The starting design was a nanobody modelled against the UPF0235 protein DEP26_05345 from the Parcubacteria group, lying across the target's strands and adjoining loops.

Target sequence: MILTLFVKPNARENAILEWVDKDTLKVSVKATPEKGKANKELIQFLSNEWNIPKSAIVITRGITAKIKQLTISNEYQKQLKQKHPS

Starting nanobody: QVQLVESGGGLVQAGGSLRLSCAASGSLSNVDVMGWYRQAPGKQRELVAAILSDGETNYADSVKGRFTISRDNAKNTVYLQMNSLKPGDTAVYYCNLSLYSGSTYRSYWGQGTQVTVSS

With each chain numbered sequentially, not by an antibody scheme, CDR2 sat against target F6 and A65 to I67, while CDR3 covered target K8, L17, E18 and K26. V33 of CDR1 also met target K26, and the framework contributed heavily, reaching target T4, F6, V20 to K22 and R61. All structures and shifts in binding described here came from computation, not experiment.

## Round 1: N58D+Y100W

N58D+Y100W made a far poorer predicted binder than the starting design, which remained the current lead. N58 in CDR2 had rested on target I67, and Y100 in CDR3 on target K8. The variant could not be placed reliably, so neither the new charge nor the larger ring could be singled out.

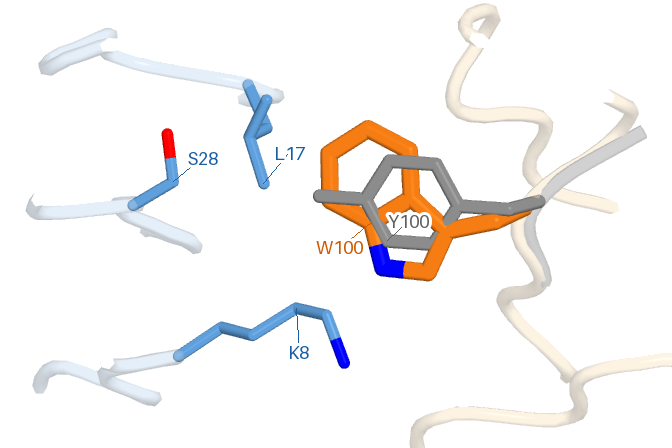
Y100W laid onto the earlier pose, with the old side chain gray, the new one orange, and target K8, L17 and S28 blue. Dashes in these pictures mark polar contacts in a single prediction; the text follows the consensus of the predictions, so the two can differ.

## Round 2: V33I+Y100F

V33I+Y100F gave a far better predicted binder and became the current lead. I33 kept valine's contact with target K26 and also reached F6, while F100 added target L17 to K8. Framework R45 gained a hydrogen bond to the backbone of target V20. An extra methyl group and a lost hydroxyl plausibly improved nonpolar packing, though their contributions were not separated.

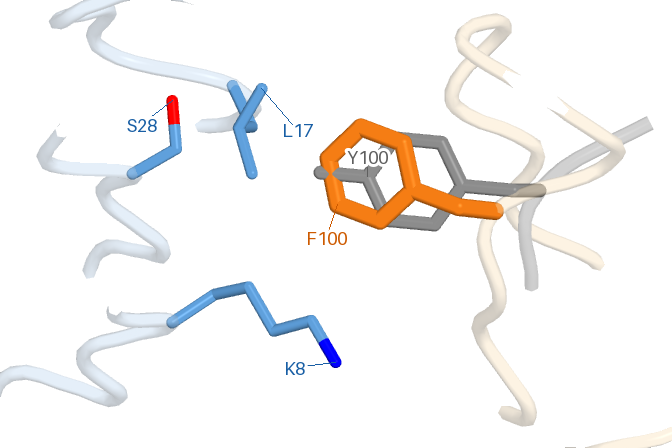
Y100F with target K8, L17 and S28.

## Round 3: L52V+S107N

With L52V+S107N, the nanobody was a much poorer predicted binder than the current lead. L52 in CDR2 had lain against target K66 and I67, and S107 in CDR3 had hydrogen-bonded to target E18. No dependable pose emerged to show what became of either contact.

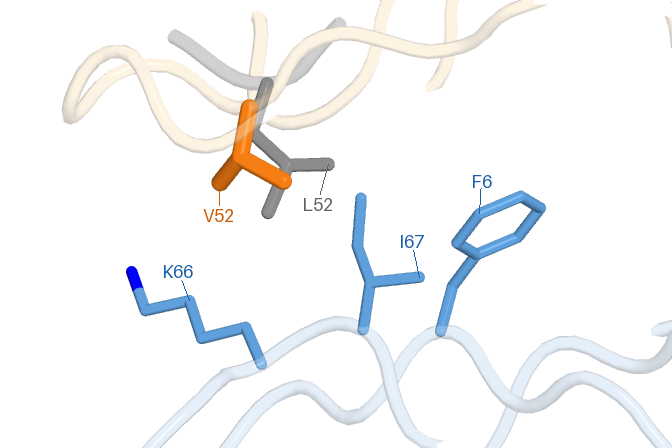
L52V with target F6, K66 and I67.

## Round 4: L52Q+T57V

The L52Q+T57V variant was a far poorer predicted binder and had no trustworthy placement. T57 in CDR2 had only grazed target I67, whereas L52 had nestled against it and K66. A polar amide may have suited that patch badly, but the substitution at 57 could also have mattered.

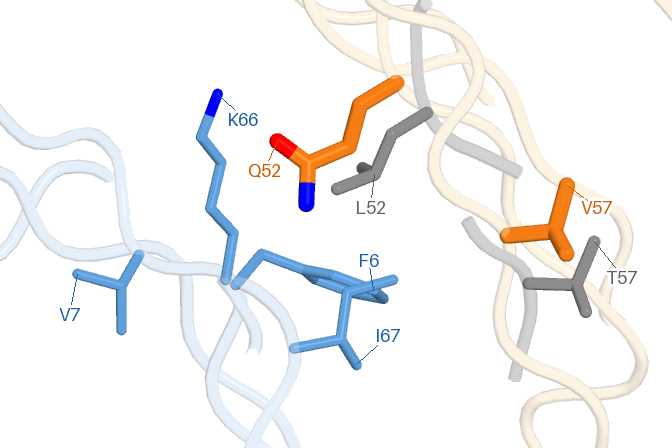
L52Q+T57V with target F6, V7, K66 and I67.

## Round 5: Y105N

Y105N alone produced a better predicted binder and was carried forward. The CDR3 tyrosine had contacted target L17, E18 and K26, hydrogen-bonding to E18 and K26, yet asparagine only brushed E18.

The interface rearranged around it. Binder Y37 met target D21, binder R45 traded its bond to target V20 for a salt bridge with D21, and the backbone of binder L99 hydrogen-bonded to target K26. Binder L47 lost its hold on target F6 and D21. Removing the ring may have let the nanobody settle more favorably overall.

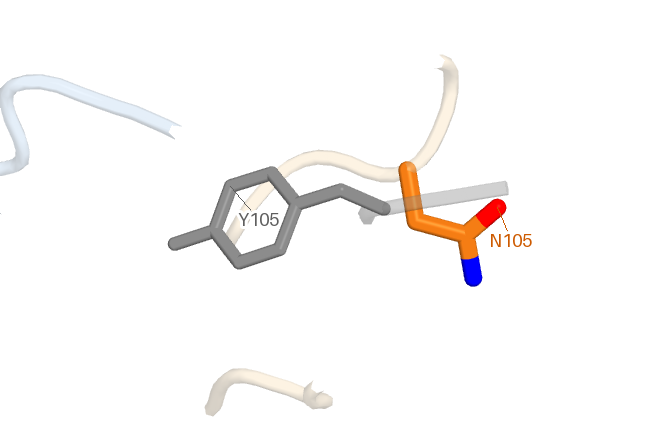
Y105N, with the old binder laid onto the new pose and no target residue near enough to draw.

## Round 6: D54Q+F100Y

D54Q+F100Y was a poorer predicted binder than the current lead. In CDR2, glutamine gave up the salt bridge from D54 to target K66. F100, by now seated against target F6, V7, K8 and K26, became a tyrosine touching K8 and L17. Binder L99 lost its backbone bond to target K26, although binder D32 gained salt bridges to target K8 and K26. Either the missing charge or the shifted ring could have been responsible.

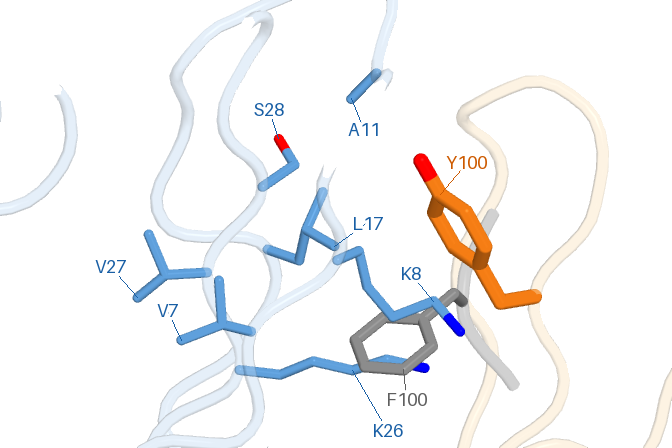
F100Y among target residues including V7, K8, L17 and K26.

## Round 7: I33E+S107T

Substituting I33E+S107T left a far poorer predicted binder, with no reliable pose. I33 had leaned on target F6 and K26, and S107 had hydrogen-bonded to target E18 through both backbone and side chain. A charge beside the phenyl ring or a methyl crowding those bonds might have interfered, but the cause stayed unresolved.

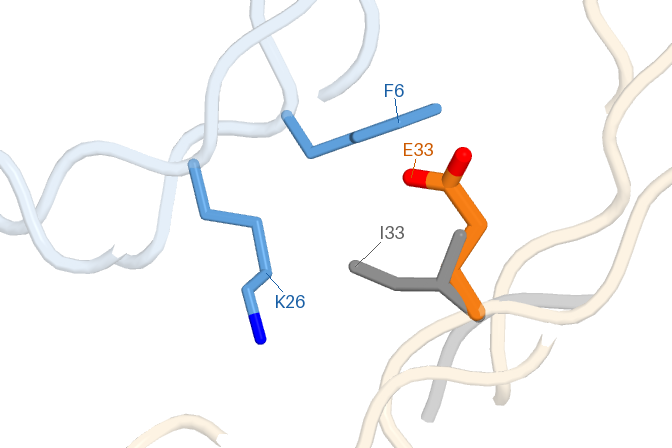
I33E laid onto the earlier pose, with target F6 and K26.

## Round 8: L52E+R106K

L52E+R106K yielded a much poorer predicted binder. E52 still touched target K66 but no longer I67, while position 106 in CDR3 stayed at the fringe of target E18 and K26. Packing was also lost between binder E56 and target I67, and between binder I33 and target K26. This suggested that a carboxylate was a poor replacement for leucine's nonpolar surface, even beside a lysine.

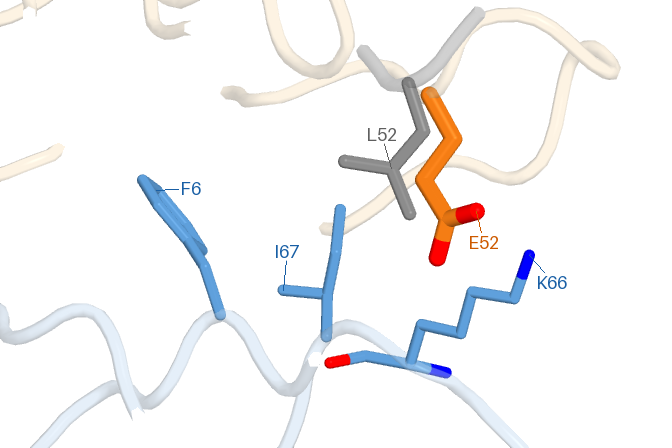
L52E with target F6, K66 and I67.

## Round 9: N58D+S101T

The pair N58D+S101T made a far poorer predicted binder whose position was uncertain. N58 had sat on target I67, while S101 in CDR3 had scarcely reached target L17. Since N58D had also featured in round 1, a charge against that isoleucine was the likelier culprit, though it was not tested alone.

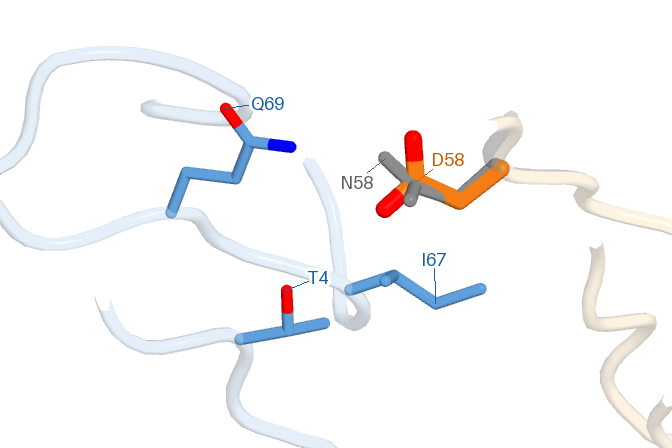
N58D laid onto the earlier pose, with target T4, I67 and Q69.

## Round 10: E56D

On its own, E56D resulted in a poorer predicted binder. E56 in CDR2 had stretched along target A65, K66 and I67 and hydrogen-bonded to the backbone of K66 and I67. Aspartate, with the same charge but one methylene fewer, made only glancing contact, so reach appeared to be what mattered.

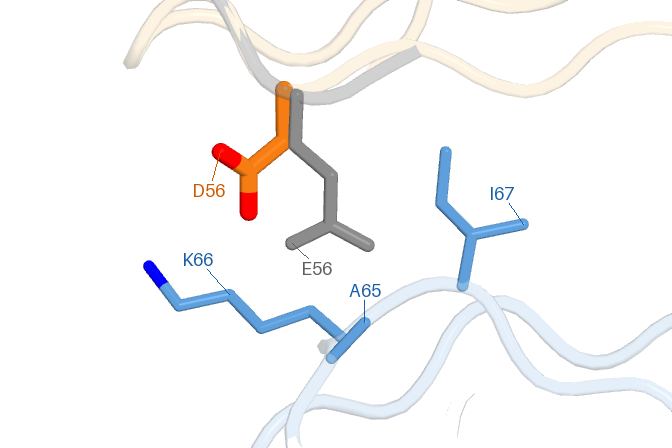
E56D with target A65, K66 and I67.

## Round 11: S98A+L99I

After S98A+L99I, the design was a far poorer predicted binder and could not be positioned with confidence. Both CDR3 residues had hydrogen-bonded to target K26, S98 through its side chain and L99 through its backbone. Alanine removed the hydroxyl, and the beta-branched isoleucine may have disturbed the loop.

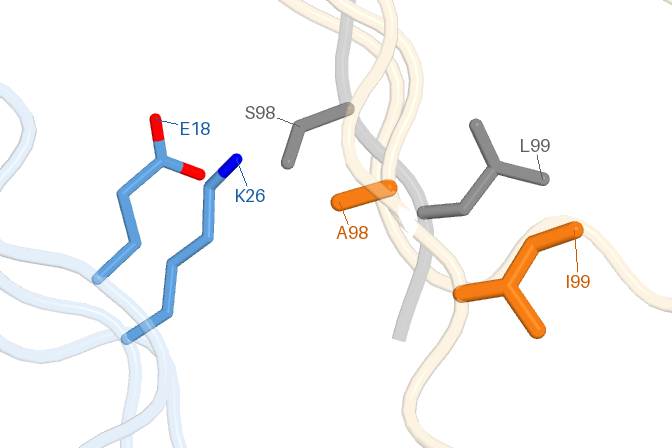
S98A+L99I with target E18 and K26.

## Round 12: A50M+E56W

A50M+E56W came out as a much poorer predicted binder, without a credible pose. The small A50 in CDR2 had sat directly against target F6, where methionine may not have fitted. Tryptophan, meanwhile, added bulk and removed the carboxylate that had engaged the backbone of target K66 and I67.

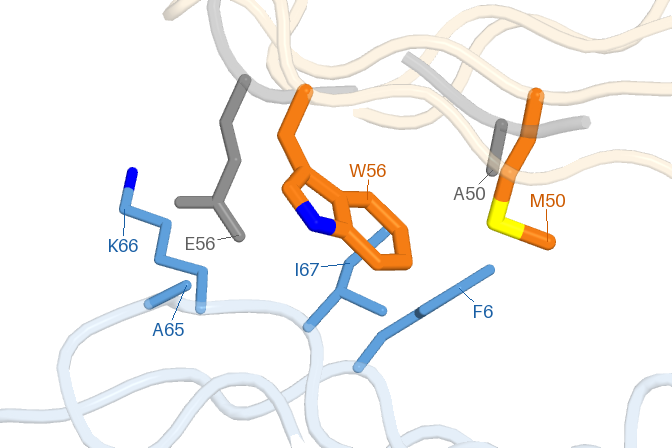
A50M+E56W with target F6, A65, K66 and I67.

## Round 13: I33G+S98F

Combining I33G+S98F gave a far poorer predicted binder with no settled placement. Glycine removed the side chain that had covered target F6 and K26, and phenylalanine put a large ring where serine had hydrogen-bonded to that same lysine. Either could have upset the fit around it.

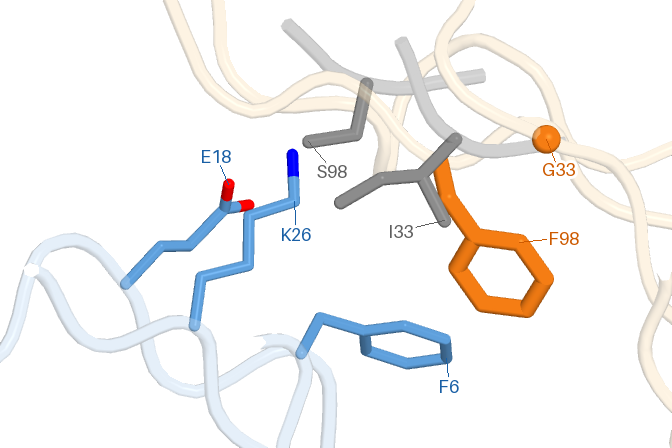
I33G+S98F with target F6, E18 and K26.

## Round 14: L52G+S107N

L52G+S107N was a poorer predicted binder. G52 hardly reached target I67, and binder D54 lost its salt bridge to target K66. N107 kept a side-chain hydrogen bond to target E18, lost the backbone one and touched V20. Binder I33 exchanged target K26 for I67, and binder R106 gained a salt bridge to target E18 and a backbone bond to K26. These adjustments may explain why the loss was milder than with L52V+S107N, although that pair was made on an earlier lead.

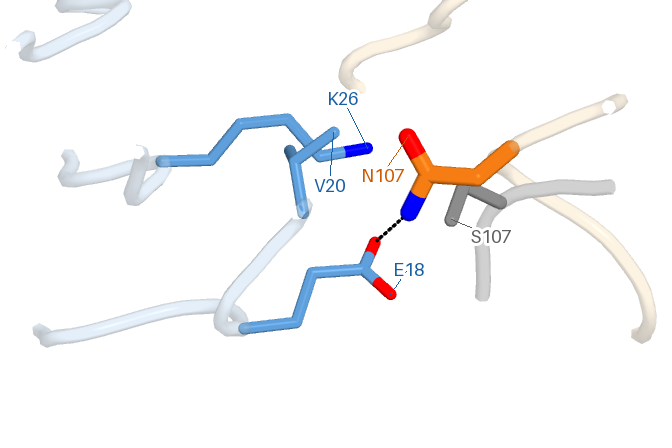
S107N with target E18, V20 and K26.

## Round 15: N58F+R106N

N58F+R106N was a better predicted binder and took over as the current lead. Where N58 had met only target I67, the phenyl ring spanned T4, R61, I67 and Q69. Position 106 remained peripheral, and binder Y37 lost contact with target D21. Broader packing on the aliphatic parts of those side chains seemed the likeliest explanation, but removing the arginine may also have helped.

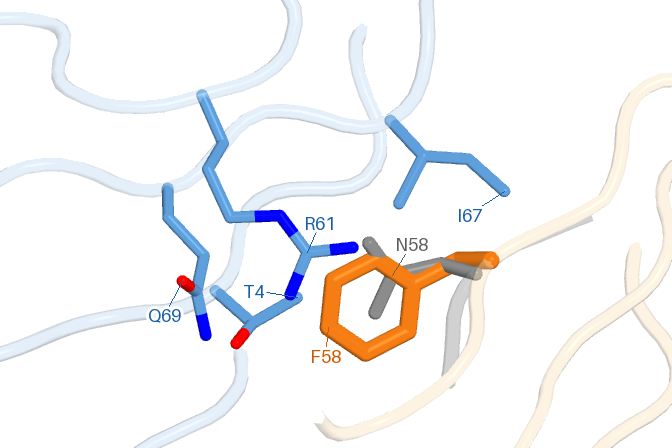
N58F with target T4, R61, I67 and Q69.

## Round 16: S98R+N106H

S98R+N106H turned the current lead into a far poorer predicted binder with no reliable pose. N106 had only skimmed target E18 and K26, whereas S98 had hydrogen-bonded to K26. A long, positive arginine beside that lysine would plausibly bring both crowding and repulsion.

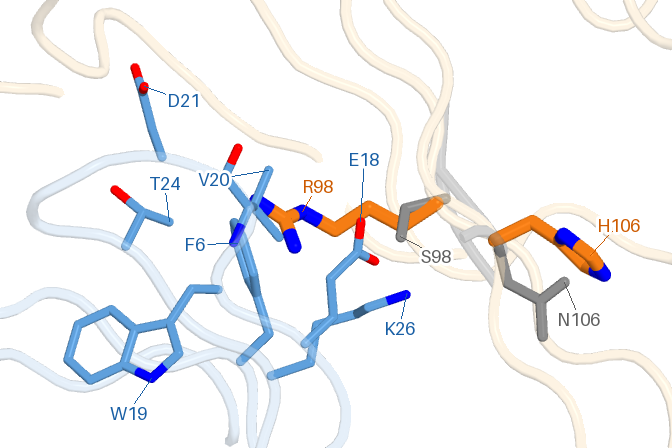
S98R+N106H laid onto the earlier pose, with target residues including F6, E18, V20 and K26.

## Round 17: I33D+S101T

I33D+S101T was about as good a predicted binder as the current lead and was not kept. D33 preserved contact with target F6 and K26 and formed salt bridges to K8 and K26, while T101 had no persistent partner. Binder D32 also paired with target K8, and binder Y37 and R45 engaged target V20. Those gains were perhaps offset by contacts lost from binder L47, E56 and L99 to target T4, I67 and K26, respectively. Charge at 33 alone was therefore unlikely to explain round 7.

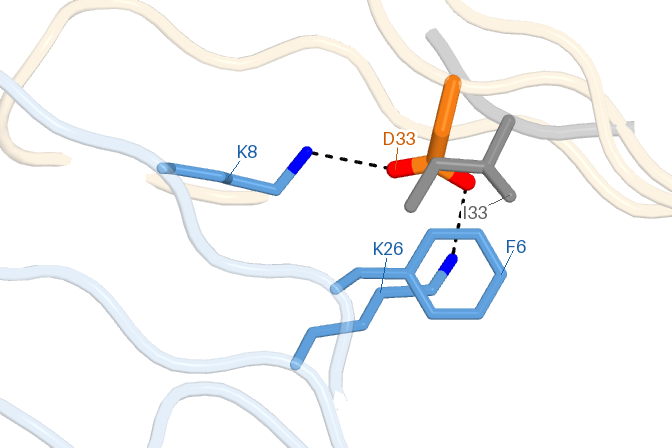
I33D with target F6, K8 and K26.

## Round 18: Y59V

Y59V was neither a clearly better nor a clearly poorer predicted binder, and the current lead stood. This CDR2 position hydrogen-bonded to target R61 through its backbone, which valine did as well.

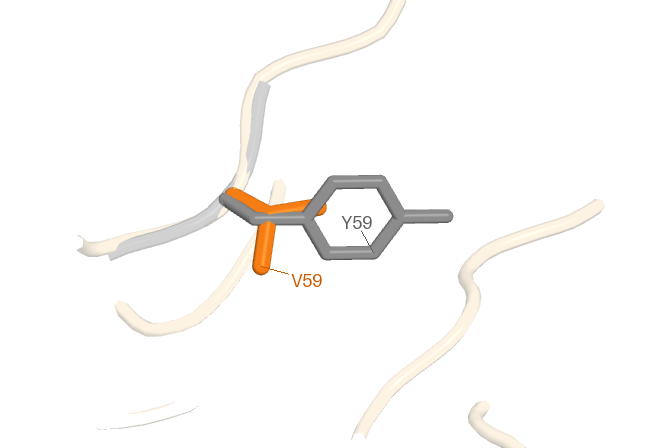
Y59V, with no target residue near enough to draw.

## The resulting design

The best design came from round 15 and carried V33I+N58F+Y100F+Y105N+R106N. It was a far better predicted binder than the start, with a confidently modelled interface.

Final nanobody: QVQLVESGGGLVQAGGSLRLSCAASGSLSNVDIMGWYRQAPGKQRELVAAILSDGETFYADSVKGRFTISRDNAKNTVYLQMNSLKPGDTAVYYCNLSLFSGSTNNSYWGQGTQVTVSS

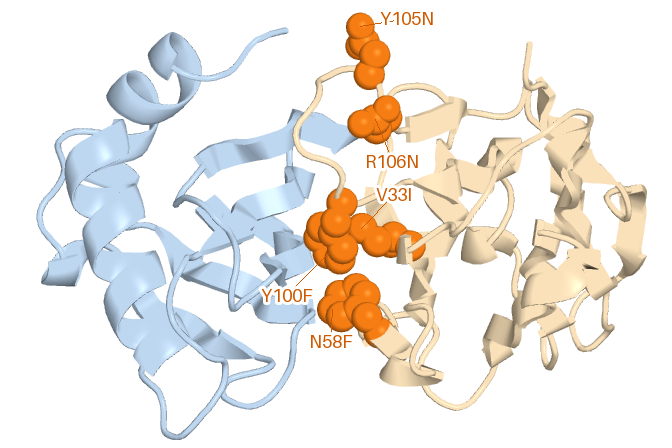
The whole final complex, with the target pale blue, the binder pale orange and side chains that differ from the start as orange spheres.

The predictions favored nonpolar cover around target I67, from leucine at binder position 52 and phenylalanine at 58. Beside these, they favored a glutamate at 56, long enough to reach the target backbone, and an aspartate at 54 paired with target K66. Around target F6 and K26, the preferred binder residues were a small alanine at 50, phenylalanine at 100, a hydrogen-bonding serine at 98 and isoleucine at 33, where aspartate was also tolerated. Binder S107 held target E18, while framework R45 and D61 formed salt bridges to target D21 and R61. At binder position 105, asparagine was preferred to tyrosine despite touching less.

Most substitutions came in pairs, so only the preferences at 56 and 105 were isolated. With that caution, the predictions argued against shrinking binder position 52 or making it polar, placing aspartate at 56 or 58, replacing the serine at 98, and adding bulk at 50, 56 or 100.